# Designing a minibinder for a cell cycle protein from Xanthomonadaceae

Target sequence: MAAAQAPPLPAHGVAALEQEIDDAAPDRQACFAWQQMQVRRWRQCLYLLRPHSAWPVSWQACWDGTTPLPLPDGAQLQLHGAPGLRFAQPLLVRARQGGERIVLPQRAHSHRLKHLLQALDLPPWQRARLPILWADGQVLAAGDRIVSAALNDWLRAHGASLRWRDHDNAN

Starting binder sequence: SRAEDRELIIQFAELVAAVVSKRDDLEVVAKNLRTGKEVEISSRERSKEHFIERVRELVDEDDDPPPLDEVAFEFRRKKRR

Predicted starting complex, target first:
Amino acid sequence: MAAAQAPPLPAHGVAALEQEIDDAAPDRQACFAWQQMQVRRWRQCLYLLRPHSAWPVSWQACWDGTTPLPLPDGAQLQLHGAPGLRFAQPLLVRARQGGERIVLPQRAHSHRLKHLLQALDLPPWQRARLPILWADGQVLAAGDRIVSAALNDWLRAHGASLRWRDHDNAN
Amino acid sequence: SRAEDRELIIQFAELVAAVVSKRDDLEVVAKNLRTGKEVEISSRERSKEHFIERVRELVDEDDDPPPLDEVAFEFRRKKRR
Repeated sequence: MAAAQAPPLPAHGVAALEQEIDDAAPDRQACFAWQQMQVRRWRQCLYLLRPHSAWPVSWQACWDGTTPLPLPDGAQLQLHGAPGLRFAQPLLVRARQGGERIVLPQRAHSHRLKHLLQALDLPPWQRARLPILWADGQVLAAGDRIVSAALNDWLRAHGASLRWRDHDNAN
Repeated sequence: SRAEDRELIIQFAELVAAVVSKRDDLEVVAKNLRTGKEVEISSRERSKEHFIERVRELVDEDDDPPPLDEVAFEFRRKKRR
């Protein structure tokens, strides 16, 4: 991918985008290639997406939070806070496998992660790439989008935030 | 890179503006999902250049620009069929 500034837009991108906007079929995949990217539709929104590498099925890593964790698809996890901040114990990070449950703040019972993700209206491509953070056999977070009561309490106590970023070069 | 992502978003906004400028039945709202800020264009919008500059401001705000998939272009119809 050379010097990567796309050329001025040609008229064919206009026609393709107009077709996607006019396509009212709810079960159609709203996707076309543009500038070596993908244009996807979710609900009434259009997104410009970079193609991502698939996760290896068995990939996992232990992450203590001191440095950004590179993920197999090119994204990364970051723990932001005071210098030298780290989790009380390393977290296990892996792809979503299905059947995960998480205990949310101020809730007595665990909830199915799938249901929570659907309720957030999270686009399917984000749901497919979501890193799951584990400790002691419990789900602590799904990316930075759903955070368990335990991890939320820890983050607040330390003035910290968890970030899931699509690129690896910046904070 | 984020600089590349910003330029791609701006070029995509140009594409969107070109479509909207031909259509009196459409408006589009560019959204920074991280900040919740929005900018709008419809066929009555005087200047595509104004929309593009506002989108540039939307994605260059603060020192923490949004990732590519956290910028959404919501389209809305102004007339019913």

All structures and effects described here come from computation, and none has been measured by experiment.

## Design 1

Is replacing the binder's K with R at position 78 expected to increase affinity for the target?

No; no change is expected. Neither side chain makes a lasting target contact from this loop position, which probably explains the tolerance. The starting binder remains the parent sequence, the best so far and the basis for the next design.

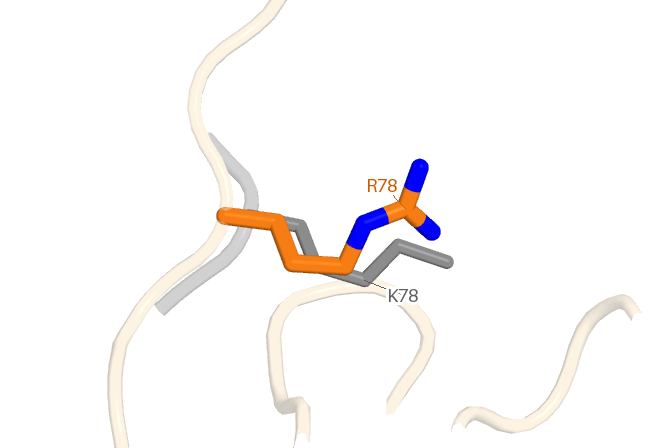
K to R at position 78, with the old side chain gray and the new one orange; target residues, otherwise blue, are too distant to appear. The close-ups each come from a single predicted structure, whose polar contacts are dashed; the text goes by what most predictions agree on, which may be fewer bonds.

## Design 2

Does the variant with E to D at position 14 lose affinity for the target?

No, predicted affinity is preserved. E14, in the binder's first helix, has no consistent partner, and the shorter D only grazes target P10. The replacement is not kept.

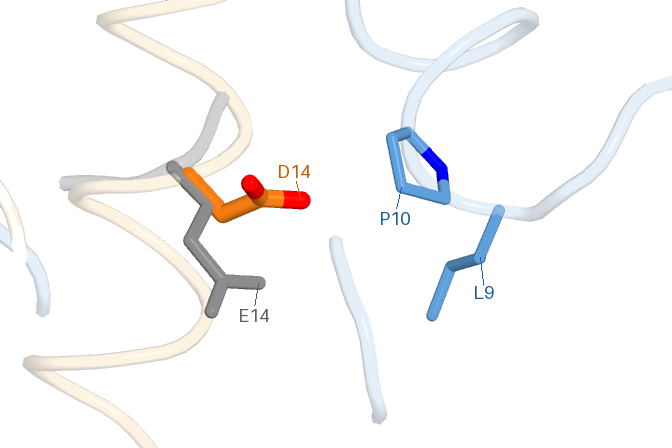
E to D at position 14, with target L9 and P10.

## Design 3

With K to R at position 22 and D to E at position 69, should the binder keep, gain or lose binding?

It is likely to keep it. In the first helix, R22 rests against target V14, which K22 only brushed, and forms a salt bridge with target E18. In the loop, E69 gives up D69's hydrogen bonds to target Q126 and lies against target L49. Binder E4 gains a salt bridge to target R50, while binder E70 loses its bridge to target R145. Gains and losses may cancel, and the parent sequence stays.

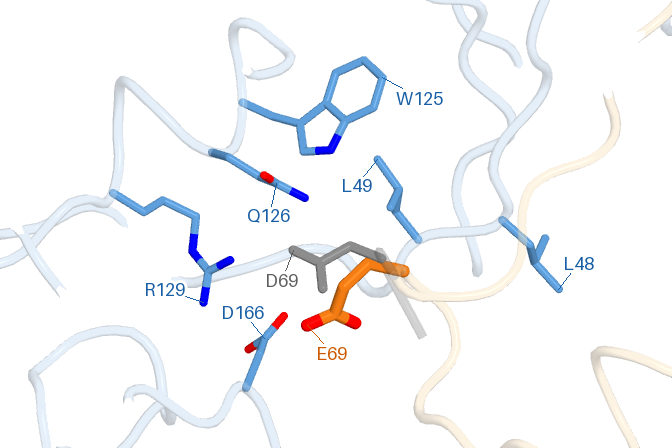
D to E at position 69, with target L48, L49, W125, Q126, R129 and D166.

## Design 4

Does the variant with R to S at position 2 and L to V at position 15 bind better or worse than the parent sequence?

Neither; predicted binding is about the same. Both positions lie in the first helix. S2 removes a positive charge near target R165. The smaller V15 keeps contact with target V14 and L17 and adds L9, but loses G13 and W34. Charge relief might offset the altered packing, though the pair does not separate the effects. Neither replacement is kept.

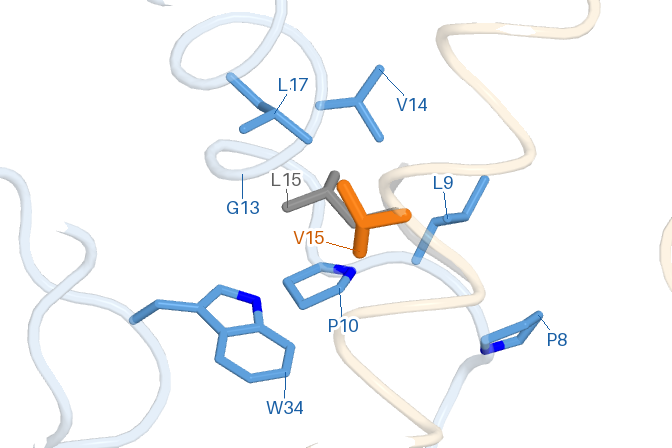
L to V at position 15, with target P8, L9, P10, G13, V14, L17 and W34.

## Design 5

What does S to G at position 1 mean for binding?

Predicted binding is unaltered. Either residue, at the tip of the binder chain, makes only glancing contact with target R50, so little seems to be at stake. The parent sequence stays.

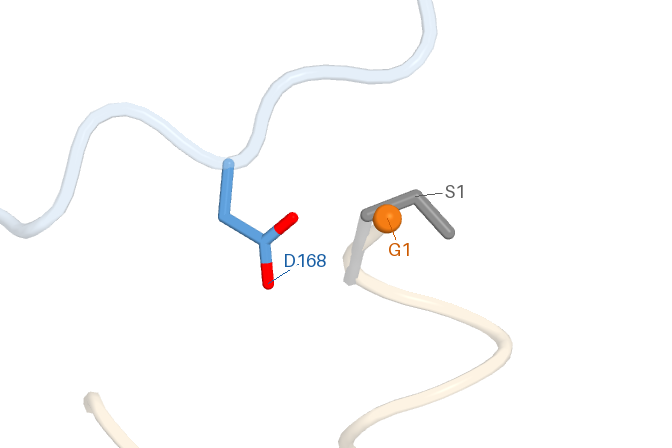
S to G at position 1, with target D168.

## Design 6

Would R to S at position 2, together with E to D at position 70, hurt how the binder sticks to the target?

No, the pair is predicted to help. S2 again removes the like charge near target R165, and just reaches target N169. In the loop, the shorter D70 retains the salt bridge to target R145 and adds a hydrogen bond to target Q126. Nearby, binder D69 gains contact with target L49 and a hydrogen bond to target W125, and binder D64 meets target R163.

Less repulsion and a better-seated loop are plausible reasons, but neither replacement is tested alone. This design becomes the parent sequence.

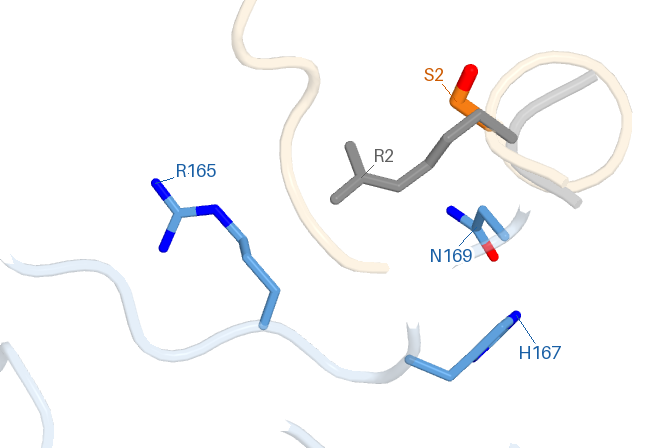
R to S at position 2, with target R165, H167 and N169.

## Design 7

Is D to V at position 69 expected to increase affinity?

No; a decrease is expected. Binder D69 lies against target L49 and hydrogen-bonds to target W125 and Q126, whereas V69 holds no lasting contact. Neighbouring binder D70 also loses its bond to Q126. Since E was tolerated here in design 3, alongside another replacement, this loop position seems to prefer an acidic side chain to a branched hydrophobic one. D69 stays.

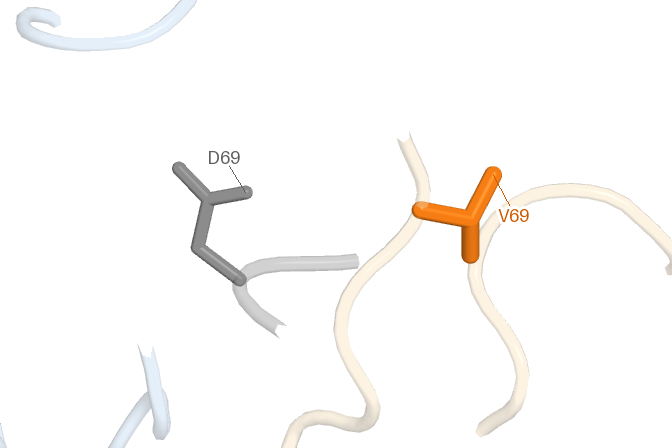
D to V at position 69, with the old binder laid onto the new pose and no target residue near enough to draw.

## Design 8

Does the variant with F to E at position 12 lose affinity?

Yes, a large loss is predicted. From the first helix, binder F12 nestles against target L17, W34 and V39. E12 loses this packing and merely skims target L46, Y47 and L48, while binder L15 loses contact with W34. A carboxylate is costly to strip of water and probably cannot stand in for an aromatic ring on so hydrophobic a surface. F12 stays.

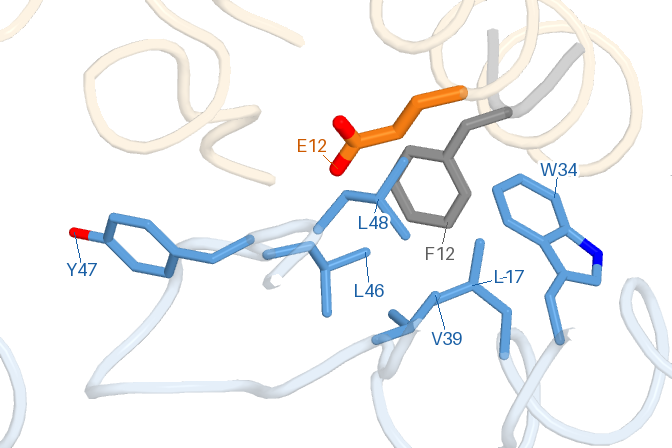
F to E at position 12, with target L17, W34, V39, L46, Y47 and L48.

## Design 9

With V to I at position 16 and F to D at position 73, should the binder keep, gain or lose binding?

It is likely to lose a great deal. In the parent sequence, V16 in the first helix touches target L17, and F73 in the third strand pairs backbone to backbone with target L46. The variant cannot be placed reliably on the target, so its contacts cannot be read, and this pair alone does not show which replacement is responsible. Neither is kept.

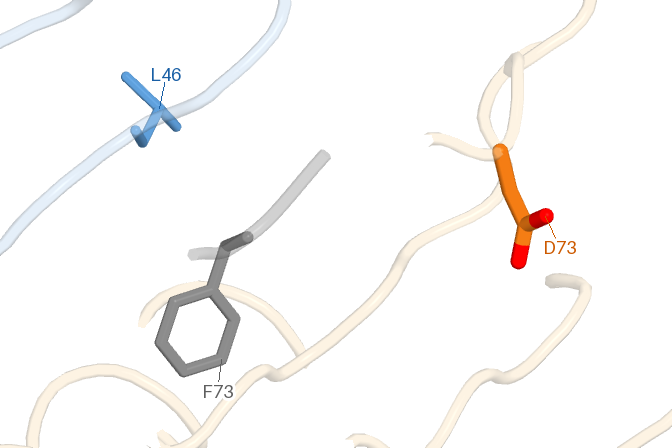
F to D at position 73, with the variant laid onto the earlier pose beside target L46.

## Design 10

Does the variant with E to K at position 14 and L to M at position 26 bind better or worse than the parent sequence?

Neither; predicted binding is about the same. K14 only brushes target L9, so even reversing the charge at this peripheral position appears acceptable. In the first strand, M26 covers target I21 as L26 does, one hydrophobic side chain serving for another. Binder Q11 loses a hydrogen bond to target Q35, and binder R23 a salt bridge to target E18, without evident cost. The parent sequence stays.

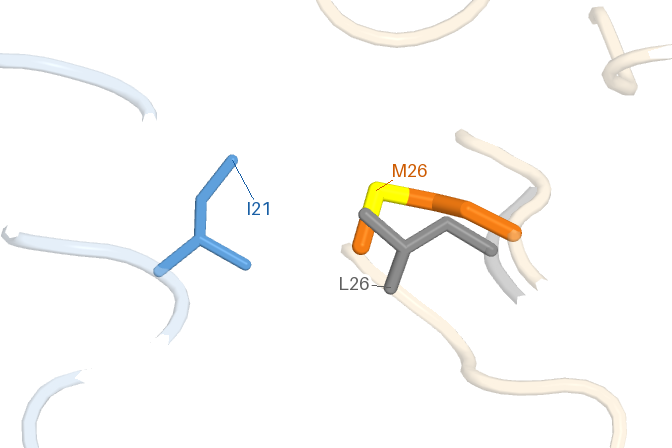
L to M at position 26, with target I21.

## Design 11

What does E to D at position 74 mean for binding?

Predicted binding is unaltered. Both acids sit against target C45 from the third strand, suggesting that the extra length matters little. Binder F75 loses its backbone hydrogen bond with target Q44, while binder D69 gains packing against target W125. The replacement is not kept.

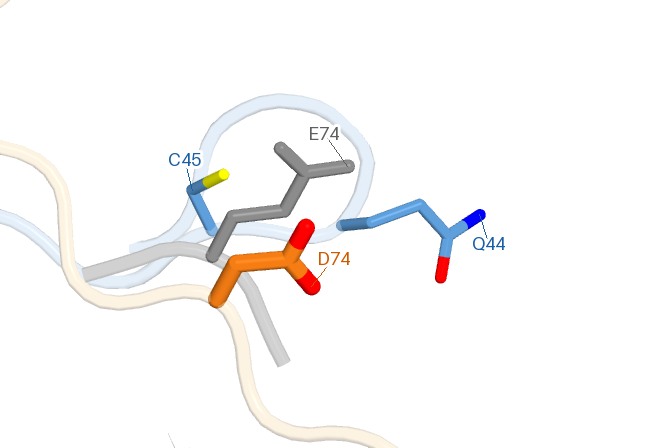
E to D at position 74, with target Q44 and C45.

## Design 12

Would F to D at position 73, on its own, hurt how the binder sticks?

Yes, it is predicted to hurt badly. Again no trustworthy bound arrangement emerges, so this replacement suffices for a loss like that of design 9. F73's hydrogen bond to target L46 uses the backbone, which D also has, so that contact alone does not explain the result. D is a poor strand former, and losing the ring may also unsettle the binder's fold. F73 stays.

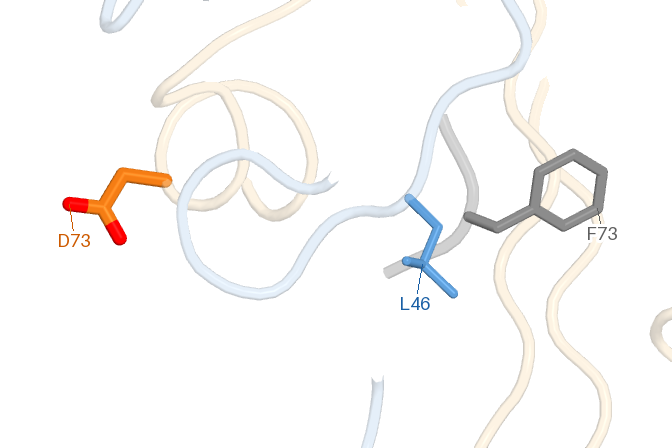
The lone replacement of F to D at position 73, laid onto the earlier pose beside target L46.

## Design 13

Is A to E at position 72 expected to increase affinity?

No; a decrease is expected. Like A72, E72 lies against target C45 and Y47 from the third strand, and it even adds a hydrogen bond to Y47. However, binder D69 loses its bond to target W125 and its packing on Q126, and binder D70 loses its bond to Q126. The larger, charged side chain may disturb the adjoining loop, costing more than it earns. A72 stays.

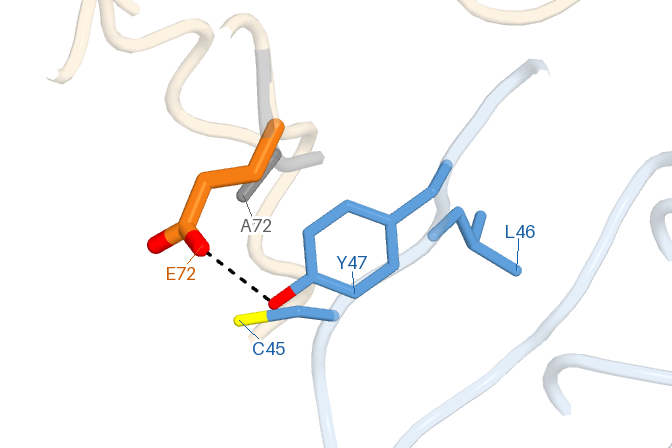
A to E at position 72, with target C45, L46 and Y47.

## Design 14

Does the variant with Q to E at position 11 lose affinity?

No, predicted affinity is preserved. In the first helix, E11 lies against target W34 and hydrogen-bonds to target Q35, just as Q11 does. Their similar shape probably matters more than the charge. The parent sequence stays.

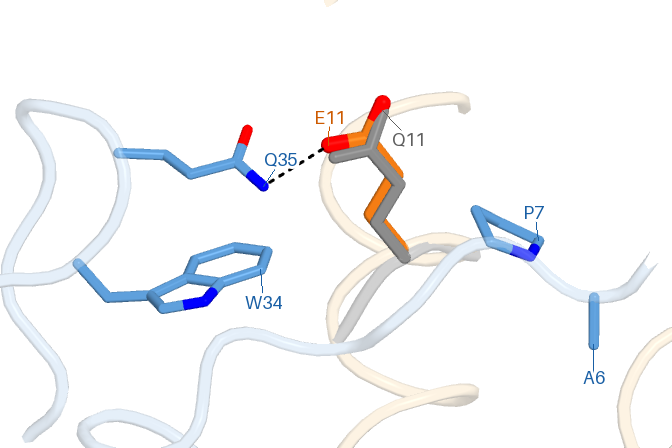
Q to E at position 11, with target A6, P7, W34 and Q35.

## Design 15

With R to F at position 23 and R to L at position 77, should the binder keep, gain or lose binding?

It is likely to keep it. Loop residue R23 forms salt bridges with target E18 and D22; F23 instead packs against those residues and target I21. In the third strand, R77 bridges to target D22 and hydrogen-bonds to the I21 backbone, whereas L77 scarcely reaches either. The ring's packing may compensate for the lost polar contacts. Neither replacement is kept.

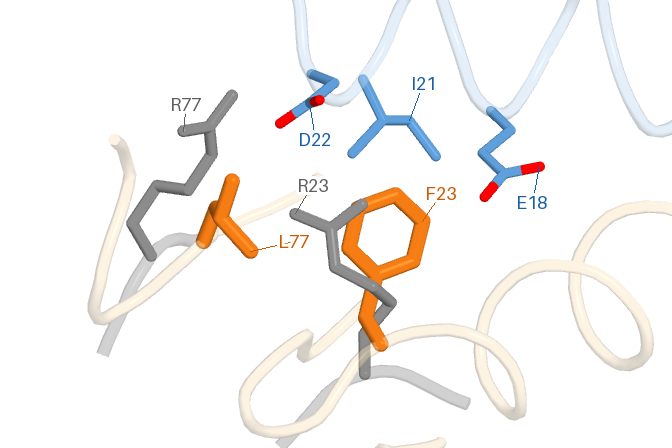
R to F at position 23 and R to L at position 77, with target E18, I21 and D22.

## Design 16

Does the variant with P to D at position 67 bind better or worse than the parent sequence?

Better; binding is predicted to improve. Loop residue P67 simply rests on target R165. D67 keeps that contact, adds a salt bridge to R165 and hydrogen-bonds to the backbone of target D166. Binder P65 also gains a backbone hydrogen bond to R165, and binder L68 reaches target M37. These gains apparently outweigh the like charge of D166 and the loss of binder D70's bond to target Q126. This design becomes the parent sequence.

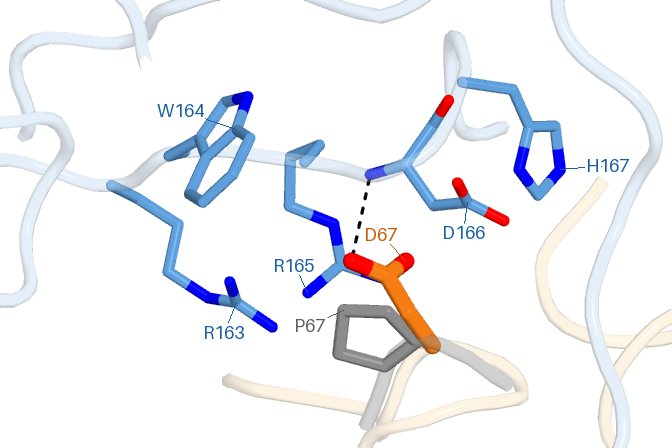
P to D at position 67, with target R163, W164, R165, D166 and H167.

## Design 17

What does R to I at position 77 mean for binding?

Predicted binding is greatly reduced. I77 gives up the salt bridge to target D22, packing on target I21 and L46 and pairing with the backbone of target Q44 instead. The binder shifts on the target: its F12 leaves target L17, and its R34 loses a salt bridge to target D144.

Because L77 was tolerated alongside F23 in design 15, the lost charge may not be the whole explanation. Isoleucine may favor a different strand alignment that spoils contacts elsewhere. R77 stays.

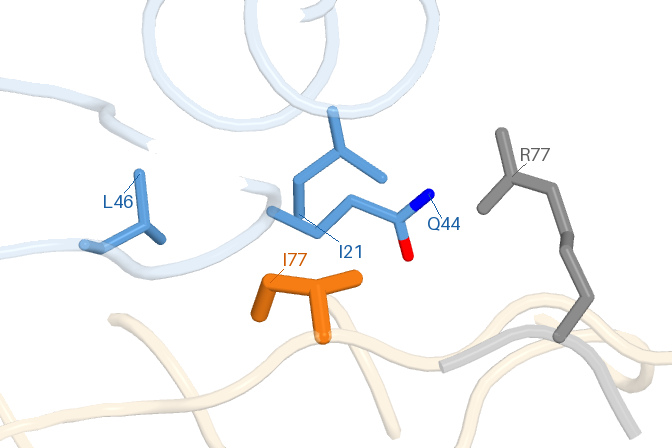
R to I at position 77, with the old binder laid onto the new pose, and target I21, Q44 and L46.

## What this target wants from a binder

Design 16 is the best overall, with a confidently modelled interface and far better predicted binding than the start. It carries R to S at position 2, P to D at position 67 and E to D at position 70.

Final binder sequence: SSAEDRELIIQFAELVAAVVSKRDDLEVVAKNLRTGKEVEISSRERSKEHFIERVRELVDEDDDPPDLDDVAFEFRRKKRR

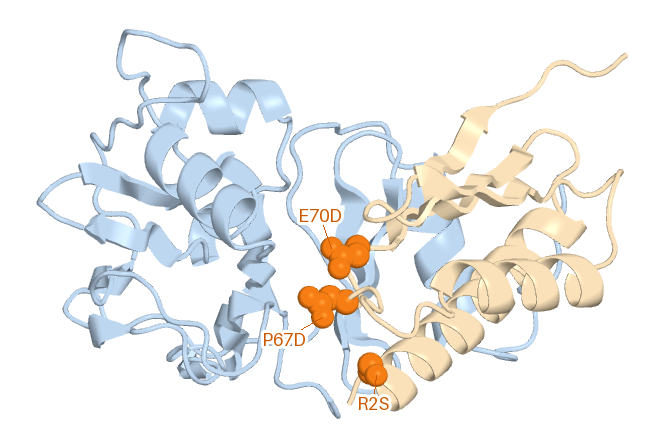
The final complex, with the target pale blue, the binder pale orange and side chains that differ from the start as orange spheres.

The predictions favor a hydrophobic face on the binder's first helix, with aromatic F12 against target L17, W34 and V39, supported by binder L15 and V19. They also favor a third strand paired with the backbone of target Q44 and L46, keeping a small A at binder position 72 and F at 73.

In the binder's loop, the predictions favor acids: D67 for target R165, D69 for target W125 and Q126, and D70 for target R145. S at binder position 2, favored only together with D70, avoids a like charge near target R165. Binder positions 1, 11, 14, 74 and 78 tolerate the replacements tried.

The predictions argue against acids at binder positions 12, 72 and 73, V at 69, and I in place of R at 77. A new local contact appears worthwhile only if the helix, strand and loop stay seated on the target.